# Nanobody substitutions against a bacterial Bro-N domain-containing protein

The target is a Bro-N domain-containing protein from bacteria.

Target sequence: MSNDIKLFEGNQIRSSWDNEKEEWYFSIVDIIGVLTDSKDSGAYWRKLKQRLKEEGSEVVTFCHVLKLKSPKDGKMYKTDVAS

Starting nanobody, numbered sequentially along the chain: QVQLVESGGGLVQAGGSLRLSCAASGRTLNNFLVGWFRQAPGKEREIVGAIIYSLAIPYYADSVRGRVTISRDYAQNTVYLQMNSLKPEDTAVYYCAALRLAGGVLSLGADSFDYWGQGTQVTVSS

The two are predicted to dock like this:
């Protein structure tokens, strides 16, 4: 099995559980960092987000901003998330 | 339940390009990871790449990185695999597969994908 990537187990994808909707939300920038070779996942997301808006995609309605704890310093930062 | 149908396979000369399509029906791919796999004769099925359908975030296997692009048409419920600079080693049956994203655990192994198309043959001649 040569391409077994576990995005959640032992990964660096920040997540948050929403009790009301009973859904997990995941940091989009962290997903980009795991899946792509981008050296700047924030820049990647900013370009992608603009392209999705121009496309008229419904995905914009699924994007939210949550405060998530940074693993680097333990501080809370506003983070774009998706479920 | 999702039905996947691949198309666009065929015979192409080495160095050429080919675009495969995976059209889905039965339900939208919005909550799916869609993968492209290939299987050459006598070999195990291997991932070529994948895309988180809703976000259009792609993953590419190292063996094809730089030569393929995975994209999707959100409104058409369709995923594409664009392959360039094709080599005879790329000869295989190419499969589209879908995995429902739930629970936050994600594996790119073939065993993790629930829905599969029937495959489309790609043959690269030298």
């Amino acid at each position: 099995m040569s391409n077994d990537i576990k995005l959640f187990e032992g990964n660096q994808i920040r997540s948050s559980w929403d009790n009301e909707k009973e859904e997990w939300y995941f940091s989009i920038v962290d997903i980009i960092g795991v899946l792509t070779d981008s050296k700047d996942s924030g820049a990647y997301w900013r370009k992608l987000k603009q392209r999705l808006k121009e496309e008229g995609s419904e995905v914009v309605t699924f994007c939210h901003v949550l405060k998530l704890k940074s693993p680097k310093d333990g501080k809370m930062y506003k983070t774009d998330v998706a479920s | 339940q999702v039905q996947l149908v691949e198309s666009g396979g065929g015979l192409v000369q080495a160095g050429g390009s080919l675009r495969l399509s995976c059209a889905a029906s039965g339900r939208t791919l919005n909550n799916f990871l869609v993968g492209w796999f290939r299987q050459a004769p006598g070999k195990e099925r291997e991932i070529v790449g994948a895309i988180i359908y809703s976000l259009a975030i792609p993953y590419y296997a190292d063996s094809v990185r730089g030569r393929v692009t995975i994209s999707r048409d959100y409104a058409q419920n369709t995923v594409y695999l664009q392959m360039n600079s094709l080599k005879p080693e790329d000869t295989a049956v190419y499969y589209c597969a879908a995995l429902r994203l739930a629970g936050g655990v994600l594996s790119l192994g073939a065993d993790s994908f629930d829905y599969w198309g029937q495959g489309t043959q790609v043959t690269v001649s030298s």

Every structure and change in binding described here is a computer prediction rather than an experimental observation.

## The middle of CDR3 and the tip of CDR2

The first mutant carries A102R in the nanobody's CDR3. The model cannot place the starting design on the target with confidence, so A102 has no contacts to describe. The mutant ranks better and becomes the current lead. It has a defined pose, with R102 grazing the target's W24 and F26, both on strands. Arginine can lie against aromatic rings, but so light a touch does not fully explain the gain.

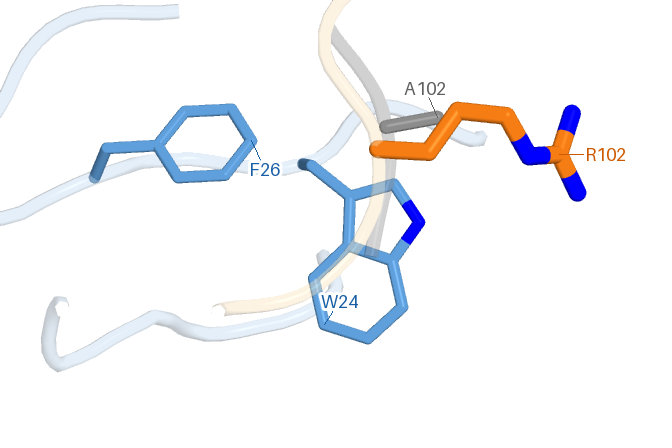
A102R beside the target's W24 and F26, with the old binder laid onto the new pose, the old side chain in gray, the new one in orange and target residues in blue. Dashes in these pictures mark polar contacts in a single prediction; some don't hold up in repeat predictions, and the text doesn't count them.

In CDR2, S54L replaces a small polar residue that only brushes the target's V59 and S83. Computed binding is essentially unchanged, and the lead keeps its serine. L54 does settle against the target's V59 and F62, a chemically sensible match, but added hydrophobic contact is evidently not enough to improve a design.

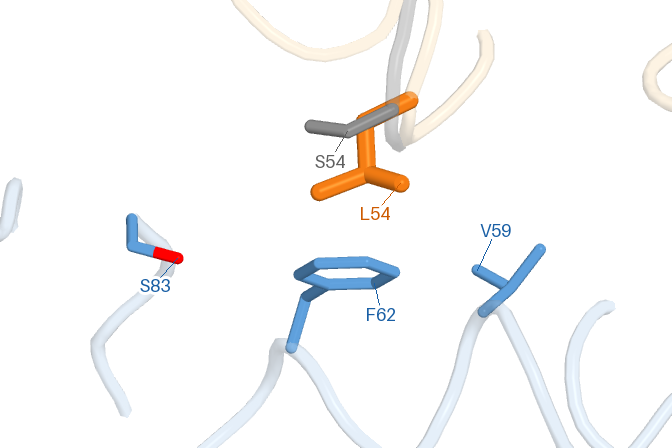
S54L with the target's V59, F62 and S83.

The next mutant pairs two CDR3 substitutions, L101M and G103P. Beforehand, L101 rests on the target's F26, and G103 makes only glancing contact with its W24. The pair is favored by the calculation, and both are carried forward.

M101 stays on F26, while P103 now lies against both W24 and F26. Proline offers a nonpolar ring that suits aromatic faces, and it restricts a backbone that glycine leaves flexible. Either property could help, though the gain cannot be assigned to one substitution. Elsewhere, the binder's S54 and L55 pick up the target's F62, and its L108 loses contact with the target's F8.

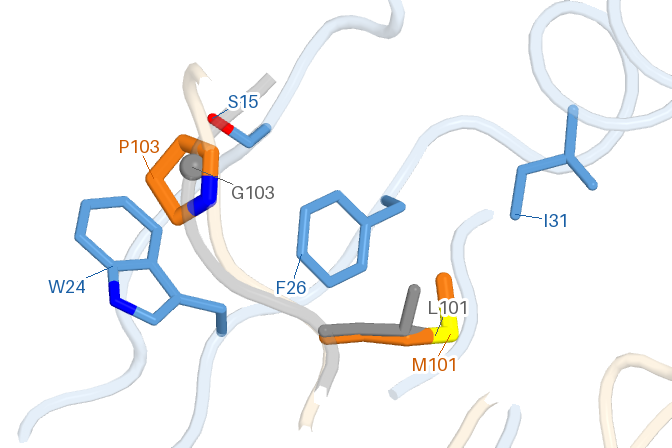
L101M and G103P with the target's S15, W24, F26 and I31.

L55I alters a CDR2 leucine that nestles among the target's I28, W45, F62 and A82. The mutant ranks about level with the lead and is not adopted. I55 retains I28 and A82 but no longer packs against the aromatic W45 and F62. Isoleucine is similarly hydrophobic but branches closer to the backbone, and the site appears to tolerate that change in shape.

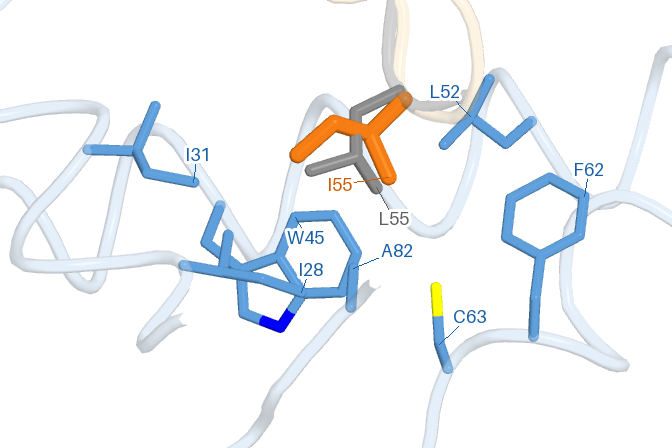
L55I among target residues including I28, W45, F62 and A82.

## Along CDR3 and CDR2

L108Y puts an aromatic ring in place of a CDR3 leucine that sits against I5, in the target's N-terminal loop. Predicted affinity is lower, so the leucine stays. Y108 contacts the target's L7 and F8 instead, and the binder's framework residue I47 takes up I5. A salt bridge between the binder's R65 and the target's D37 also disappears. The larger side chain may be shifting the fit, with costs beyond its own neighborhood.

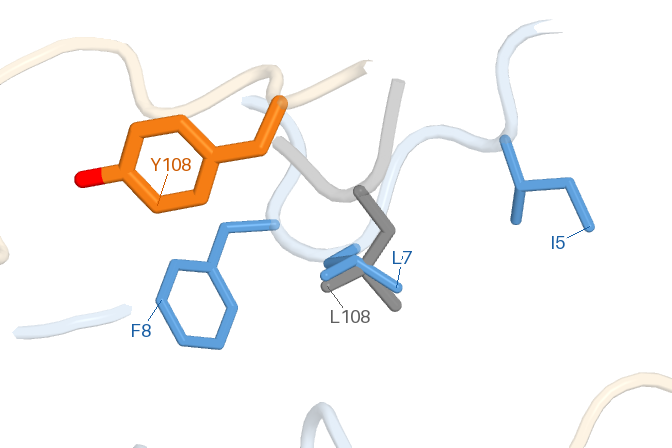
L108Y with the target's I5, L7 and F8.

P103V exchanges the CDR3 proline that lies on the target's W24 and F26 for another small nonpolar residue. The mutant is far inferior by the score and is dropped. The model no longer finds a reliable pose, so there are no new contacts to read. Since valine is of similar size, the result suggests that proline's ring shape or its hold on the backbone matters more than hydrophobicity alone.

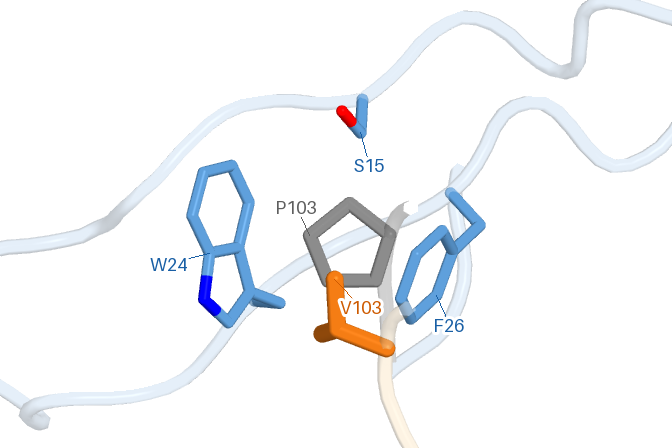
P103V with the target's S15, W24 and F26.

S54D and A56L arrive together in CDR2. In the current lead, S54 touches the target's F62 and hydrogen bonds to the backbone of its S83, while A56 has no consistent partner. Computed binding goes down sharply, and neither substitution is kept. The binder's placement becomes uncertain. A charged aspartate may be costly beside a hydrophobic surface, or the bulkier leucine may crowd the loop, and this mutant cannot separate the two.

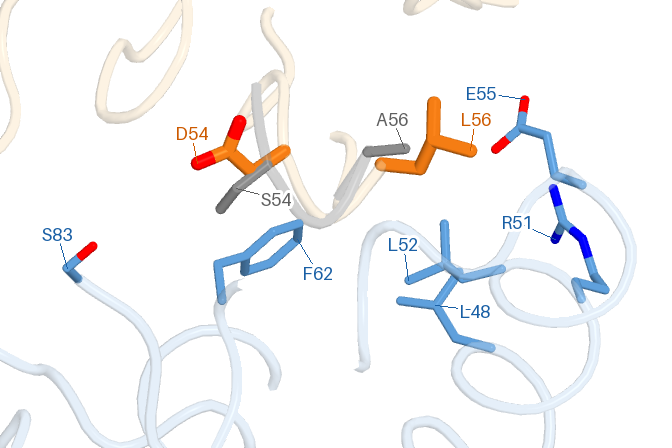
S54D and A56L near target residues including R51, E55, F62 and S83.

P103Y returns to the proline on the target's W24 and F26, this time substituting a large aromatic side chain. The calculation strongly disfavors it, and P103 remains. Again no dependable pose emerges. Tyrosine could in principle stack with those rings, but like valine it lacks proline's backbone constraint. The two results together point to a need for proline's particular geometry.

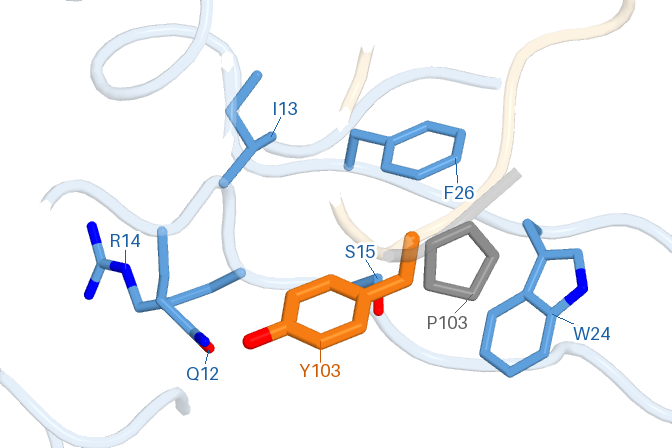
P103Y, with the variant laid onto the earlier design's pose, near target residues including S15, W24 and F26.

## CDR2 and the target's helices

I52L changes the branching of a CDR2 residue that presses against the target's helical I31 and L35. This mutant is superior by the score and takes over as the current lead. L52 packs against I31 only. The binder's S54 also loses its hydrogen bond to the target's S83, and its L55 gives up the target's F62 and A82. These losses do not account for an improvement. Leucine may let the loop sit more comfortably, but that is a guess.

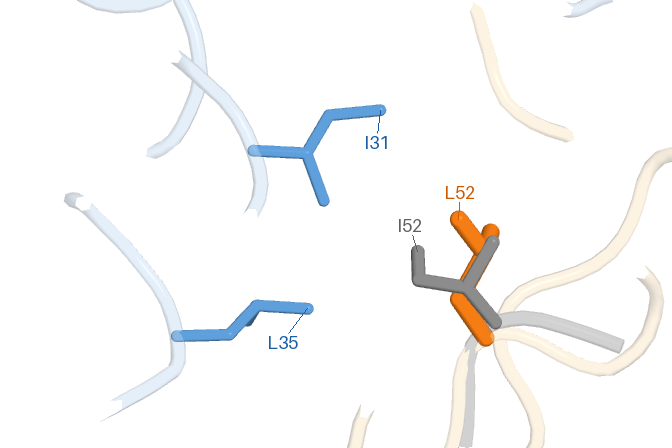
I52L with the target's I31 and L35.

The following mutant combines I57F in CDR2 with L108R in CDR3. I57 fits among the target's helical I32, L35 and L48, while L108 rests on the target's I5 and shares a backbone-to-backbone hydrogen bond with it. The mutant ranks much worse and is set aside. It cannot be docked with confidence. Phenylalanine may be too bulky for the space between the helices, and arginine brings length and charge to a nonpolar contact. Either or both could be responsible.

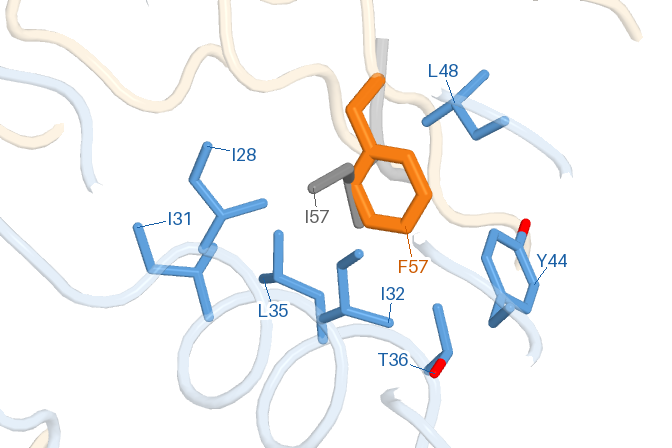
I57F among target residues including I31, I32, L35, Y44 and L48.

## The second half of CDR3

V105G removes a CDR3 side chain that has no lasting contact with the target. Predicted affinity barely moves, and the lead is unchanged. G105 skims the target's F8. Meanwhile, the binder's framework residue Y74 gains the target's V59, and its L108 stops packing against the target's I5. The valine side chain seems to contribute little, and the extra flexibility of glycine brings no clear benefit.

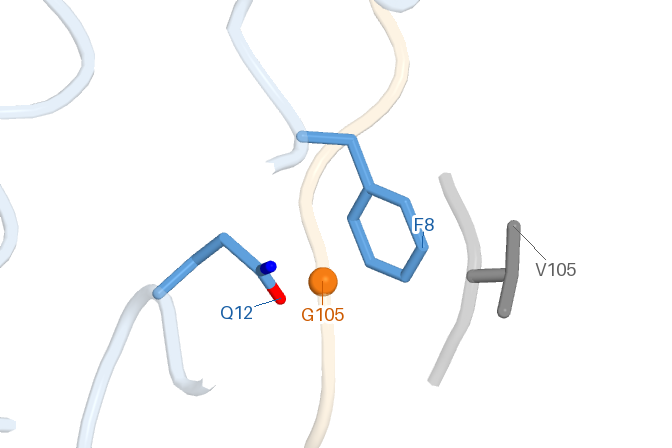
V105G with the target's F8 and Q12, with the old binder laid onto the new pose.

Further along CDR3, D111S and S112A remove a charge and swap a serine for alanine, at positions where neither original residue steadily touches the target. The calculation has no real preference, so the pair is not carried forward.

The new residues also stay clear of the target, which probably explains the flat result. Other contacts reshuffle: the binder's L33, V105 and L106 meet the target's L35, Q12 and V34, respectively, while its P103 and L108 lose their packing on the target's F26 and I5.

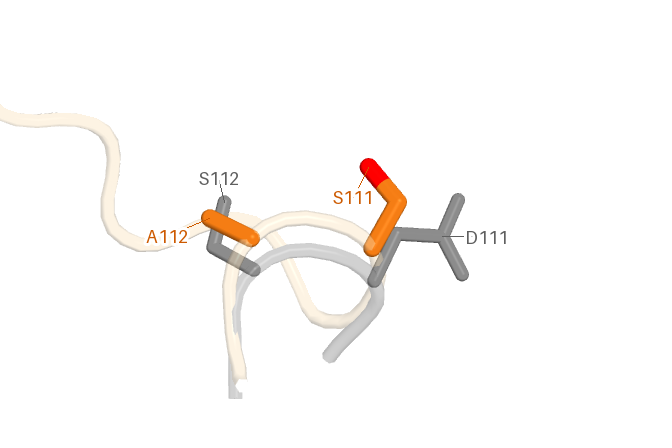
D111S and S112A, with no target residue close enough to be drawn.

## The helices and the N-terminal loop

N30L in CDR1 is tested alongside I57L in CDR2. N30 lightly touches the target's F62 and S83, and I57 occupies its site among the target's I32, L35 and L48. Computed binding goes down, and the lead keeps both original residues.

L30 only grazes S83, whereas L57 holds the isoleucine's contacts and adds the target's I31 and Y44. Touching more residues does not guarantee a better fit. Leucine's shape may suit this site less well, or the cost may come from placing a greasy side chain at position 30 with little to bury it.

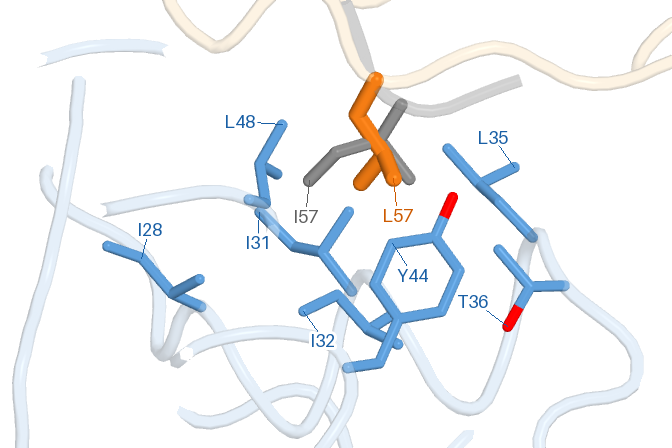
I57L among target residues including I31, I32, L35, Y44 and L48.

L108Y is now tried again, on a lead that contains L52. Here the binder's L108 both packs against the target's I5 and pairs with its backbone. The mutant is disfavored by the calculation, as before, and is not kept.

This time Y108 preserves both interactions with I5 and also reaches the target's L7 and F8. The binder's I47 again picks up I5, its L55 regains the target's A82, and its Y74 moves from the target's F62 to V59. The added contacts do not explain the decline, but the same result on two backgrounds suggests that tyrosine's bulk disturbs the wider fit.

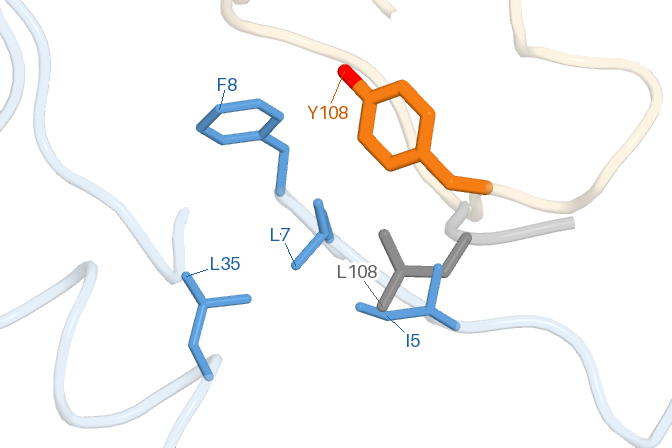
L108Y with the target's I5, L7, F8 and L35.

P58Q replaces a CDR2 proline that sits in loose contact with the target's L35, T36 and Y44. The two designs are comparable by the score, so the proline stays. Q58 makes the same faint contacts, and the neighboring binder residue I57 adds the target's I31. Unlike P103, this proline appears to be replaceable, perhaps because it lies at the margin of the interface.

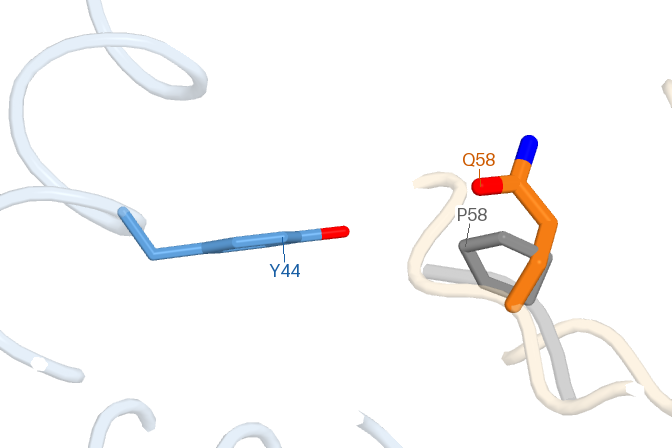
P58Q beside the target's Y44.

L99T puts a smaller, more polar residue near the start of CDR3, where the leucine just reaches the target's L7. Predicted affinity is higher, and the mutant becomes the current lead. T99 has no stable contact with the target, but the binder's I57 now packs against the target's I31, and its S107 against the target's K6. The benefit is therefore probably indirect. The I57 contact also appeared with P58Q, without improvement, so a better seating of CDR3 along the target's N-terminal loop is the more plausible explanation.

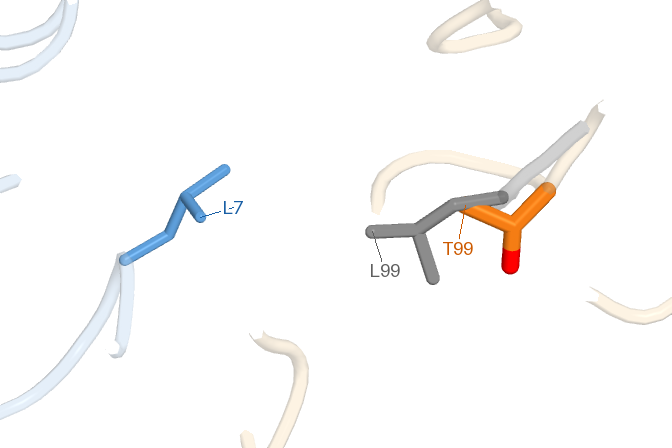
L99T with the target's L7.

## The whole interface

The best design overall is this last lead, which carries I52L, L99T, L101M, A102R and G103P. It ranks far better than the starting nanobody and has a confidently predicted interface.

Final sequence: QVQLVESGGGLVQAGGSLRLSCAASGRTLNNFLVGWFRQAPGKEREIVGAILYSLAIPYYADSVRGRVTISRDYAQNTVYLQMNSLKPEDTAVYYCAATRMRPGVLSLGADSFDYWGQGTQVTVSS

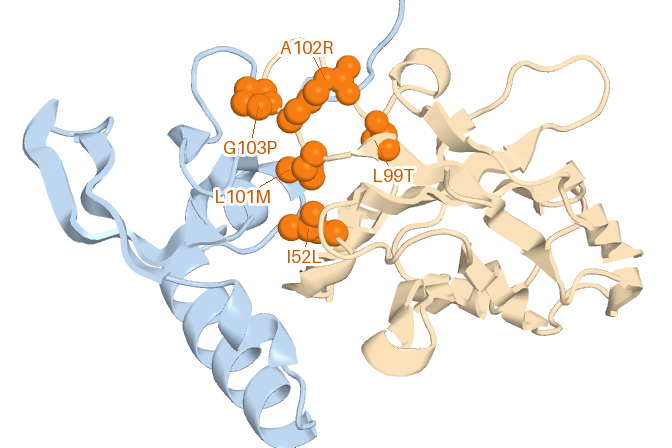
The whole final complex, with the target in pale blue, the binder in pale orange and the side chains that differ from the start as orange spheres.

## What this target wants from a binder

The predictions favor a largely hydrophobic interface, with CDR3 covering the target's aromatic strand residues and N-terminal loop. Proline at binder position 103 lies on the target's W24 and F26 and is the clearest requirement, since valine and tyrosine each abolish the confident pose. Beside it, the binder's flexible, nonpolar M101 covers the target's L7 and F26. Arginine at 102 and threonine at 99 are both favored, although neither is a main contact in the final model.

The binder's L106 and L108 form backbone hydrogen bonds with the target's L7 and I5, respectively, and S107 between them rests on K6. L106 also packs against the target's F8, and L108 against I5 and L7. At position 108, the calculation prefers a medium-sized aliphatic side chain to tyrosine.

On the helices, the predictions favor aliphatic residues from CDR2: L52 on the target's I31, L55 on its I28 and W45, and I57 among its I31, I32, L35 and L48. Leucine is preferred at 52, while either leucine or isoleucine serves at 55. Around them, the binder's Y59 covers the target's I5 and L35, its Y74 covers V59 and F62, and its N30 meets F62.

The modelling argues against replacing the binder's P103 or putting tyrosine at 108. It also disfavors S54D with A56L, I57F with L108R, and N30L with I57L, although these are judged only as pairs. The substitutions tried at binder positions 58, 105, 111 and 112 make little difference. Throughout, the predictions appear to reward side chain shape and loop geometry more than extra contact.